Biochemist: How does a binder grip a helical surface where exposed aromatic side chains lie among charges of both signs?

Structural biologist: That is the problem posed by this aminoglycoside phosphotransferase domain-containing protein from the Colletotrichum destructivum species complex. Every structure and binding outcome here is computed, not measured.

Biochemist: The target sequence is: MTIDSLWPTLDETTKQRYVKRAVDICKELNAAATGTSISGVDGGVLSELYLEADGDCSPQTLRKTSLALGMDCSRLVFYHCDMGPTNFLFDPVDHSAGVIDWEMAGFVPLEWVRTKYRVSAGFNLCGGDQLDYRRRVQACLGEEGFTDVSSAFMEMSNKKFLAREQK

The starting nanobody is: QVQLQESGGGLVQPGGSLRLSCAASGSISDINVMGWYRQTPGNQRELVATISNTGETNYADSLKGRFTISRENAENTVYLQMNSLKPEDTAIYYCKYLGVGRYYNLYDYWGQGTQVTVSS

Structure prediction before any mutation:
């Protein structure tokens, strides 16, 4: 079952276990491979709309956005990019985990791993406290030594939105 | 979905003051901009002021200094303090919420509008 469907039925201990498992998977992916451009697994376009500019997700554009946000682009790590609560599966009996929908997998700056959990509405739960899952994952990543550029991302996004509203 | 509740409009004499409020509820995104627009009959809605969830503000040039936008994040409520009101400020004032969806897509919601009338 997905984390999204399970979440309302989980006690605090099980929620923390599943969040820790998500963080461990992020770390395992990051350790499994490194890349030289911000791109998909086969070198193709990584459609990371959070880092695009003017409809462009080319590796050059994603790198430019990433550098502007203060992310370190000298070391790129492997990441799923879409590891929200609908792409995580757990068996509620034996607590085994699975991850699905790898279409967004590719190479990104390490700071993007934690940053996306802070800023992506796509990682919200469908109901209840909609931020609960992704905020717990972001916090746990911080405890594991991940940093993020979420403040810079929000500032960039707000400036873009305010500029749009002035027209 | 986001719902907006506006209040604080009404009739006031020239030189007077009004404070508008707009409370947002529902599926509030972490990245959002709220603001006020106004409209007179036969004209397009015009920007009055906006404020981001981090407190960055923007004003129409002609209204800066008389109008002040502020925000209470704990309640997702924005306020427009309107001072030194003039008859030309008479309009319907609309609250707007601009948020971000799961694919970094922009969406907006509008309030129902509240009438402000400045006349002697």
């Amino acid at each position: 079952m997905t984390i999204d469907s399970l979440w309302p039925t989980l006690d605090e201990t099980t929620k923390q276990r599943y969040v820790k498992r998500a963080v461990d998977i992020c770390k395992e992916l990051n350790a499994a491979a490194t890349g030289t451009s911000i791109s998909g697994v086969d070198g193709g376009v990584l459609s990371e709309l959070y880092l695009e500019a003017d409809g462009d997700c080319s590796p050059q554009t994603l790198r430019k956005t990433s550098l502007a946000l203060g992310m370190d682009c000298s070391r790129l790590v492997f990441y799923h990019c879409d590891m929200g609560p609908t792409n995580f599966l757990f068996d509620p009996v034996d607590h085994s985990a699975g991850v699905i929908d790898w279409e967004m997998a590719g190479f990104v700056p390490l700071e993007w791993v934690r940053t996306k959990y802070r800023v992506s509405a796509g990682f919200n739960l469908c109901g209840g406290d909609q931020l609960d899952y992704r905020r717990r994952v972001q916090a746990c990543l911080g405890e594991e030594g991940f940093t993020d550029v979420s403040s810079a991302f929000m500032e960039m996004s707000n400036k873009k939105f305010l500029a749009r509203e002035q027209k | 979905q986001v719902q907006l509740q506006e209040s604080g409009g009404g009739l006031v004499q020239p030189g007077g003051s009004l404070r508008l409020s707009c409370a947002a509820s529902g599926s509030i995104s972490d990245i959002n901009v709220m603001g006020w627009y106004r409209q007179t009959p036969g004209n397009q809605r015009e920007l009055v002021a906006t404020i981001s969830n981090t407190g960055e503000t923007n004003y129409a040039d002609s209204l800066k200094g008389r109008f002040t936008i502020s925000r209470e994040n704990a309640e997702n409520t924005v306020y427009l303090q309107m001072n030194s009101l003039k008859p030309e400020d008479t309009a319907i004032y609309y609250c707007k919420y601009l948020g971000v969806g799961r694919y970094y897509n922009l969406y907006d919601y509008w309030g129902q509008g509240t009438q402000v009338t400045v006349s002697s």

Numbering runs sequentially along each chain, and substitutions are always in the binder. What happens with p.Thr54Met and p.Leu106Phe together?

Structural biologist: Predicted affinity increases, and this becomes the working design. In CDR2, Thr54 hydrogen-bonds to target Asn158, whereas Met54 lies against target Ser151 and Met154. In CDR3, Phe106 keeps leucine's contacts with target Phe161 and Arg164 and adds Lys160. Binder Asp108 also gains a salt bridge to Arg164. Broader nonpolar contact may help, but neither substitution can take sole credit.

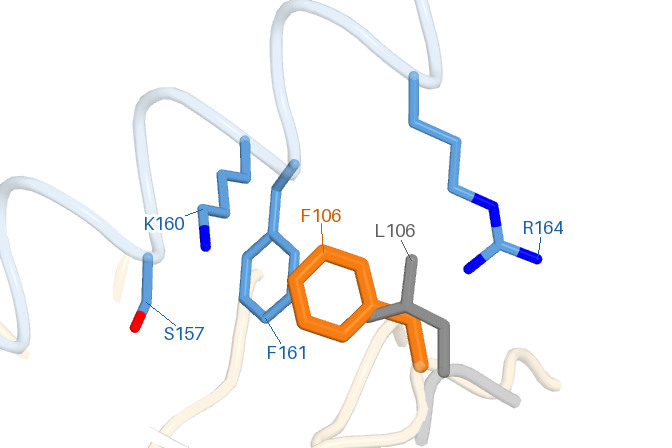
The p.Leu106Phe site beside target Lys160, Phe161 and Arg164, with the old side chain gray, the new one orange and target residues blue. Only one of the repeated predictions is pictured each time, with dashes for its possible hydrogen bonds; a bond that most other predictions lack is treated as absent in the text.

Biochemist: What about p.Asn58Trp in CDR2?

Structural biologist: It ranks far lower than the working design. Asn58 rests against target Leu162, and the tryptophan variant has no reliable modelled placement. The indole may be too bulky here.

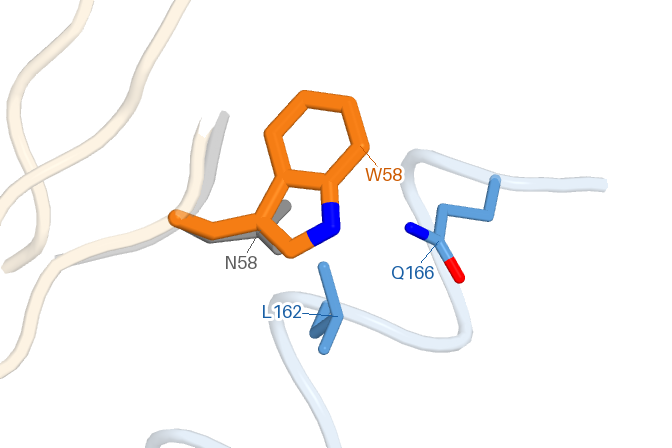
The p.Asn58Trp variant, overlaid on the earlier pose, near target Leu162 and Gln166.

Biochemist: And p.Tyr104Met in CDR3?

Structural biologist: That is predicted to be very harmful. Tyr104 nestles against target Tyr50, Phe153 and Lys160 and hydrogen-bonds to Ser157. The variant's position is uncertain, but methionine offers neither ring nor hydroxyl, so either loss could matter.

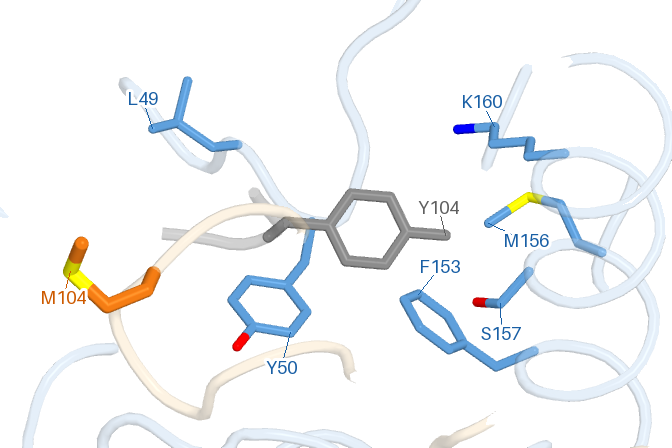
The p.Tyr104Met variant on the earlier pose, with target Tyr50, Phe153, Ser157 and Lys160.

Biochemist: How does p.Gly26Asn in CDR1 fare?

Structural biologist: It ranks higher and is carried forward. Gly26 has no consistent target contact, and Asn26 only grazes target Gln130. Binder Ile28 gains a backbone hydrogen bond to target Asn124, while Arg102 loses one to target Tyr50. Replacing a flexible glycine may settle the loop, since the direct contact explains little.

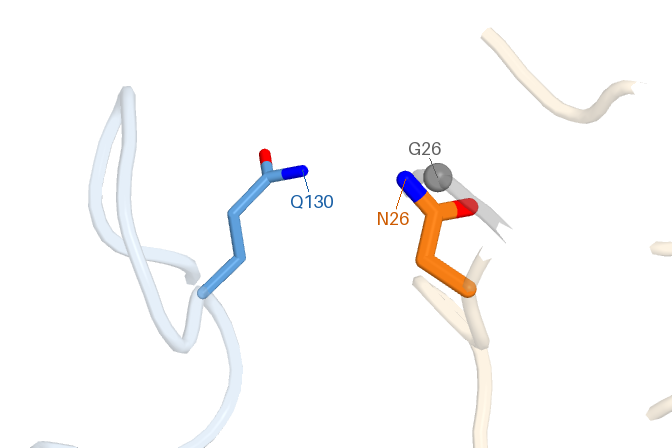
The p.Gly26Asn site near target Gln130, with the old binder overlaid on the new pose.

Biochemist: What if p.Ile31Trp in CDR1 comes with p.Val100Tyr in CDR3?

Structural biologist: Predicted affinity decreases sharply. Ile31 sits against target Val119, Phe153 and Phe161, and Val100 also touches Phe161. No trustworthy pose emerges with the larger rings. Crowding is plausible, though either substitution could be responsible.

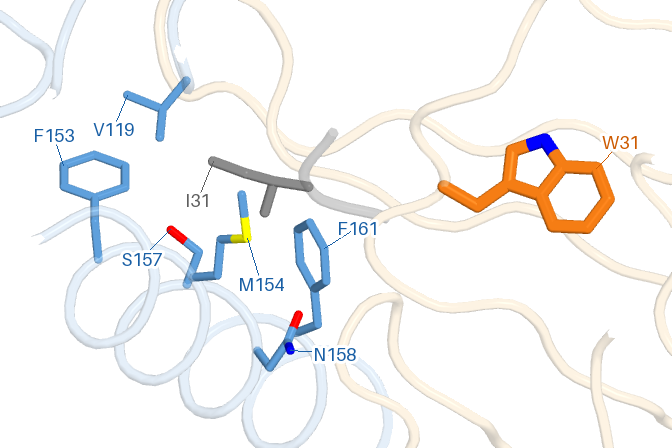
The p.Ile31Trp side chain, placed on the earlier pose, among target Val119, Phe153 and Phe161.

Biochemist: What does p.Lys96Arg in CDR3 do?

Structural biologist: It is computed to be strongly unfavorable. Lys96 forms a salt bridge with target Glu165, close to the positive Arg164. Arginine keeps the charge but yields no dependable pose; perhaps its broader guanidinium cannot reach the acid while avoiding that neighbor.

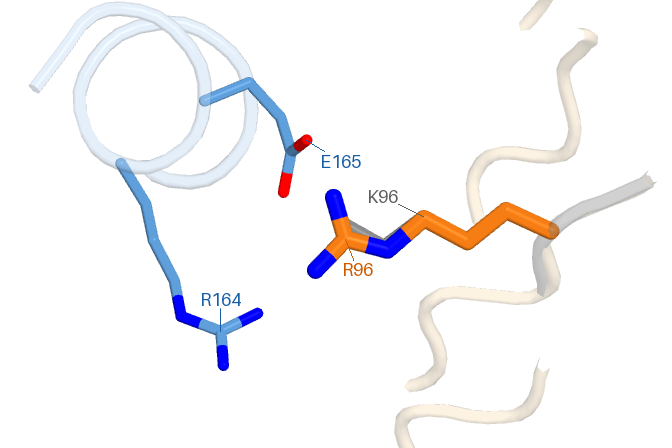
The p.Lys96Arg variant on the earlier pose, beside target Arg164 and Glu165.

Biochemist: And p.Asp30Ser in CDR1 with p.Tyr103Phe in CDR3?

Structural biologist: The pair ranks much lower. Asp30 makes salt bridges with target Arg118, Arg134 and Arg135, while Tyr103 leans on target Leu49. The variant cannot be placed with confidence. I suspect the loss of negative charge facing that arginine cluster, but the two effects are not separated.

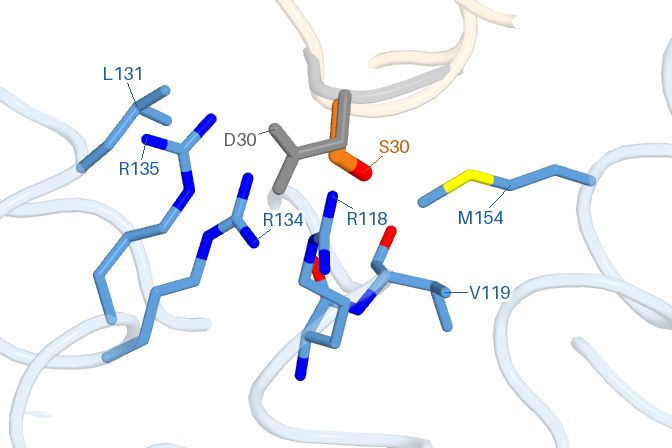
The p.Asp30Ser site, overlaid on the earlier pose, facing target Arg118, Arg134 and Arg135.

Biochemist: Returning to position 106, what about p.Phe106Tyr?

Structural biologist: Predicted affinity decreases. The ring still meets target Phe161 and Arg164 but loses Lys160. Other contacts shift too, with binder Ile31 leaving target Val119. The added hydroxyl finds no modelled hydrogen bond and may displace the ring.

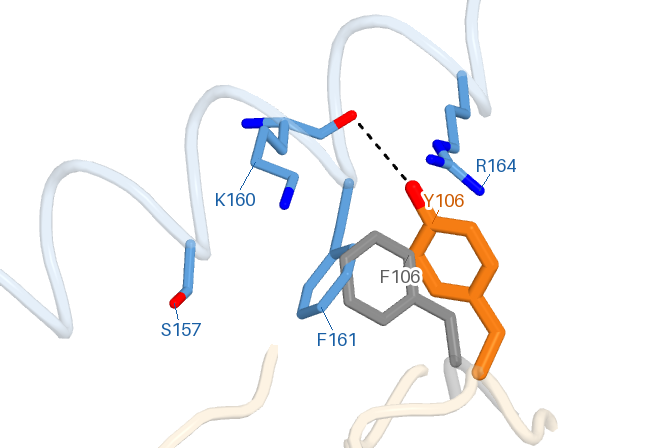
The p.Phe106Tyr substitution beside target Lys160, Phe161 and Arg164.

Biochemist: And p.Asn58Val?

Structural biologist: It is predicted to be harmless, with no clear gain, so asparagine stays. Valine retains the contact with target Leu162 and adds Gln166. Taken with tryptophan, this suggests that size matters more than polarity here.

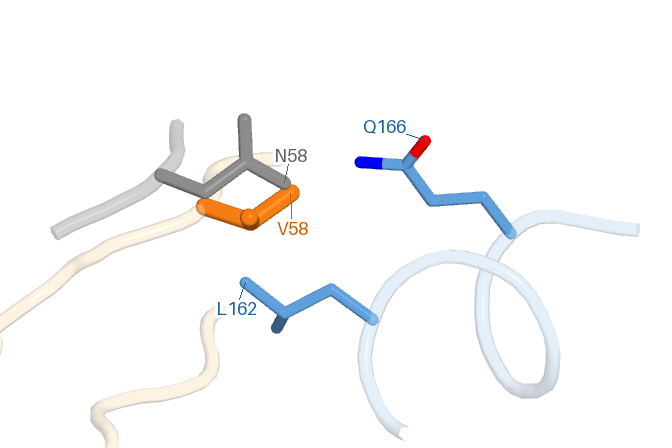
The p.Asn58Val substitution near target Leu162 and Gln166.

Biochemist: What comes of p.Gly101Ser in CDR3?

Structural biologist: A steep decrease in predicted affinity. The Gly101 backbone hydrogen-bonds to target Tyr50, and serine leaves the binding geometry unresolved. The loop may need glycine's backbone freedom, or lack room for a side chain.

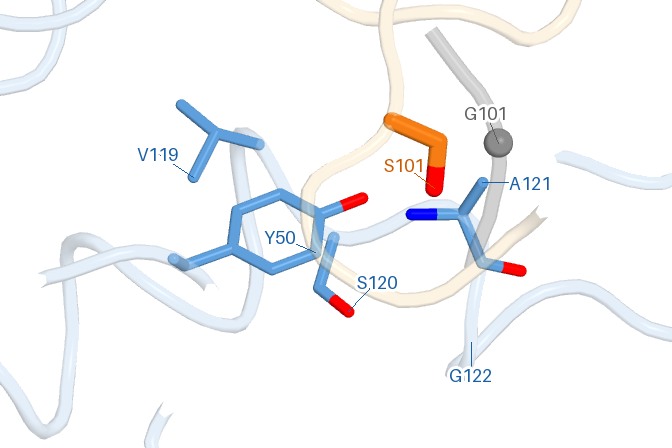
The p.Gly101Ser variant on the earlier pose, near target Tyr50 and Val119 through Gly122.

Biochemist: How about p.Ile31Phe alone?

Structural biologist: This variant ranks far lower. Phe31 keeps target Phe161 but trades Val119 and Phe153 for Met154, Ser157 and Asn158. Binder Ser52 also loses its hydrogen bond to Asn158. The ring seems too large for isoleucine's niche, which would fit the tryptophan result too.

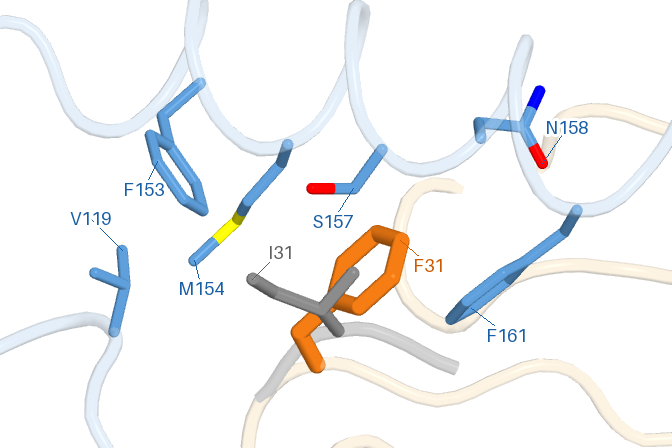
The p.Ile31Phe substitution among target Val119, Phe153, Met154, Ser157, Asn158 and Phe161.

Biochemist: And p.Ser29Asn in CDR1 with p.Leu98Tyr in CDR3?

Structural biologist: Predicted affinity is essentially unchanged, and neither is kept. Either residue at 29 merely brushes target Leu131 and Arg134, with asparagine also skimming Ala121. Tyr98 preserves leucine's packing against target Phe161 and Glu165 and adds a hydrogen bond to Glu165. That bond may only repay the cost of displacing water, or the substitutions may offset each other.

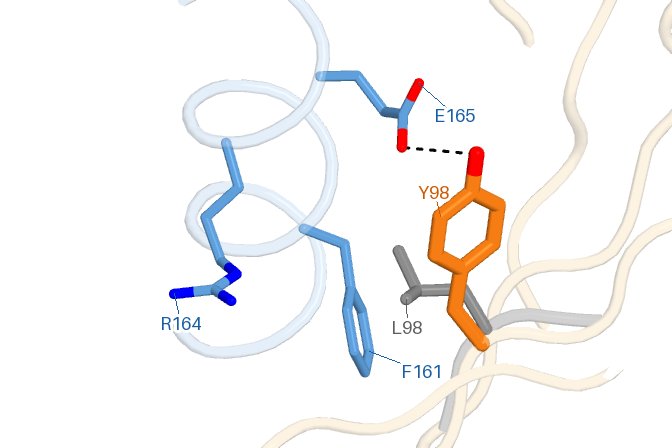
The p.Leu98Tyr substitution beside target Phe161, Arg164 and Glu165.

Biochemist: What about p.Val33Leu in CDR1?

Structural biologist: It is computed to be favorable and joins the working design. Both side chains touch target Phe161, and the longer leucine may fit it more snugly. A potentially repulsive approach of binder Asp108 to target Glu165 disappears, but so do binder Ser52's hydrogen bond to target Asn158 and binder Asn58's contact with target Leu162. The contacts give no clear explanation.

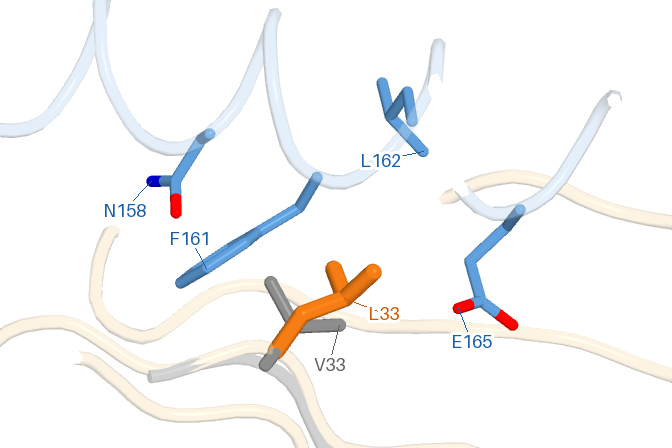
The p.Val33Leu substitution near target Asn158, Phe161, Leu162 and Glu165.

Biochemist: And p.Tyr104Phe?

Structural biologist: Predicted affinity decreases greatly. The ring still lies against target Tyr50 and Phe153, but the hydrogen bond to Ser157 is gone. Binder Met54 also leaves target Ser151, and binder Lys96 nears the like-charged Arg164. Since methionine also lacks the hydroxyl, that group looks important.

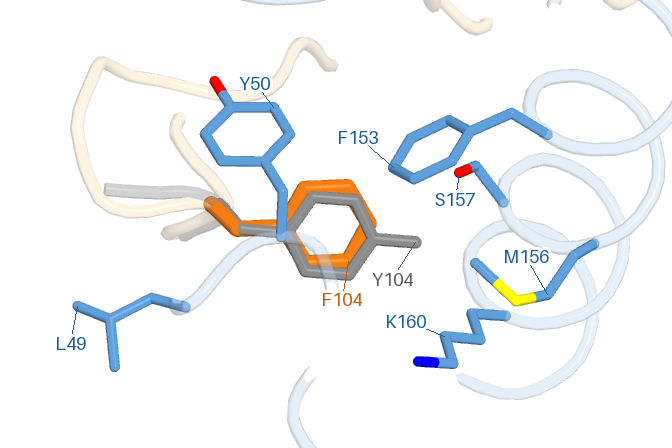
The p.Tyr104Phe substitution with target Tyr50, Phe153 and Ser157.

Biochemist: What does p.Gly99Pro in CDR3 do?

Structural biologist: It is predicted to be severely harmful. Gly99 makes only glancing contact with target Phe161, yet the proline variant has no credible pose. Proline restricts the backbone and removes an amide hydrogen, which could distort the loop.

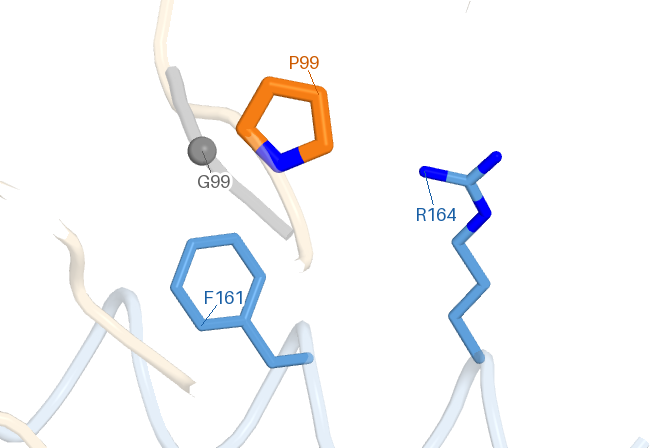
The p.Gly99Pro variant, overlaid on the earlier pose, near target Phe161 and Arg164.

Biochemist: Which design ranks highest overall?

Structural biologist: The one combining p.Gly26Asn, p.Val33Leu, p.Thr54Met and p.Leu106Phe. It ranks far higher than the start, with moderate confidence in its predicted interface.

Its sequence is: QVQLQESGGGLVQPGGSLRLSCAASNSISDINLMGWYRQTPGNQRELVATISNMGETNYADSLKGRFTISRENAENTVYLQMNSLKPEDTAIYYCKYLGVGRYYNFYDYWGQGTQVTVSS

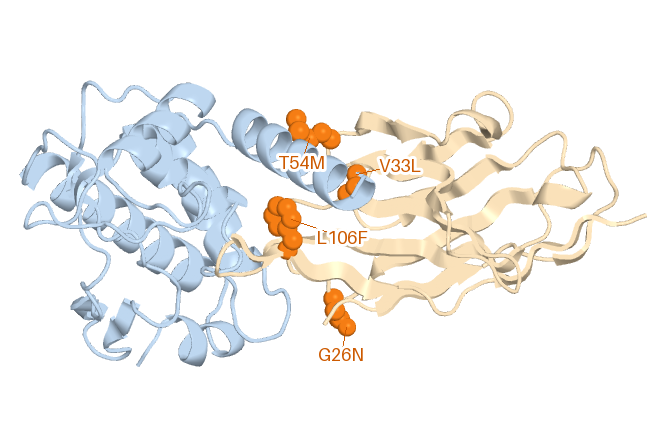
The final complex, with the target pale blue, the binder pale orange and side chains differing from the start as orange spheres.

Biochemist: So what does this target want from a binder?

Structural biologist: The predictions favor nonpolar side chains around target Phe161, supplied by binder Ile31, Leu33, Leu98, Val100 and Phe106. They favor tyrosine at 104, with its ring against target Tyr50 and Phe153 and its hydroxyl toward Ser157. Flanking charges are matched: binder Asp30 faces the arginine cluster, Lys96 pairs with target Glu165, and Asp108 with target Arg164. Asn26 is preferred to glycine, while Met54 is supported only alongside Phe106.

They argue against aromatic bulk at 31, tryptophan at 58, proline at 99 and serine at 101. Even conservative swaps deserve caution: arginine at 96, phenylalanine at 104 and tyrosine at 106 all lower predicted affinity.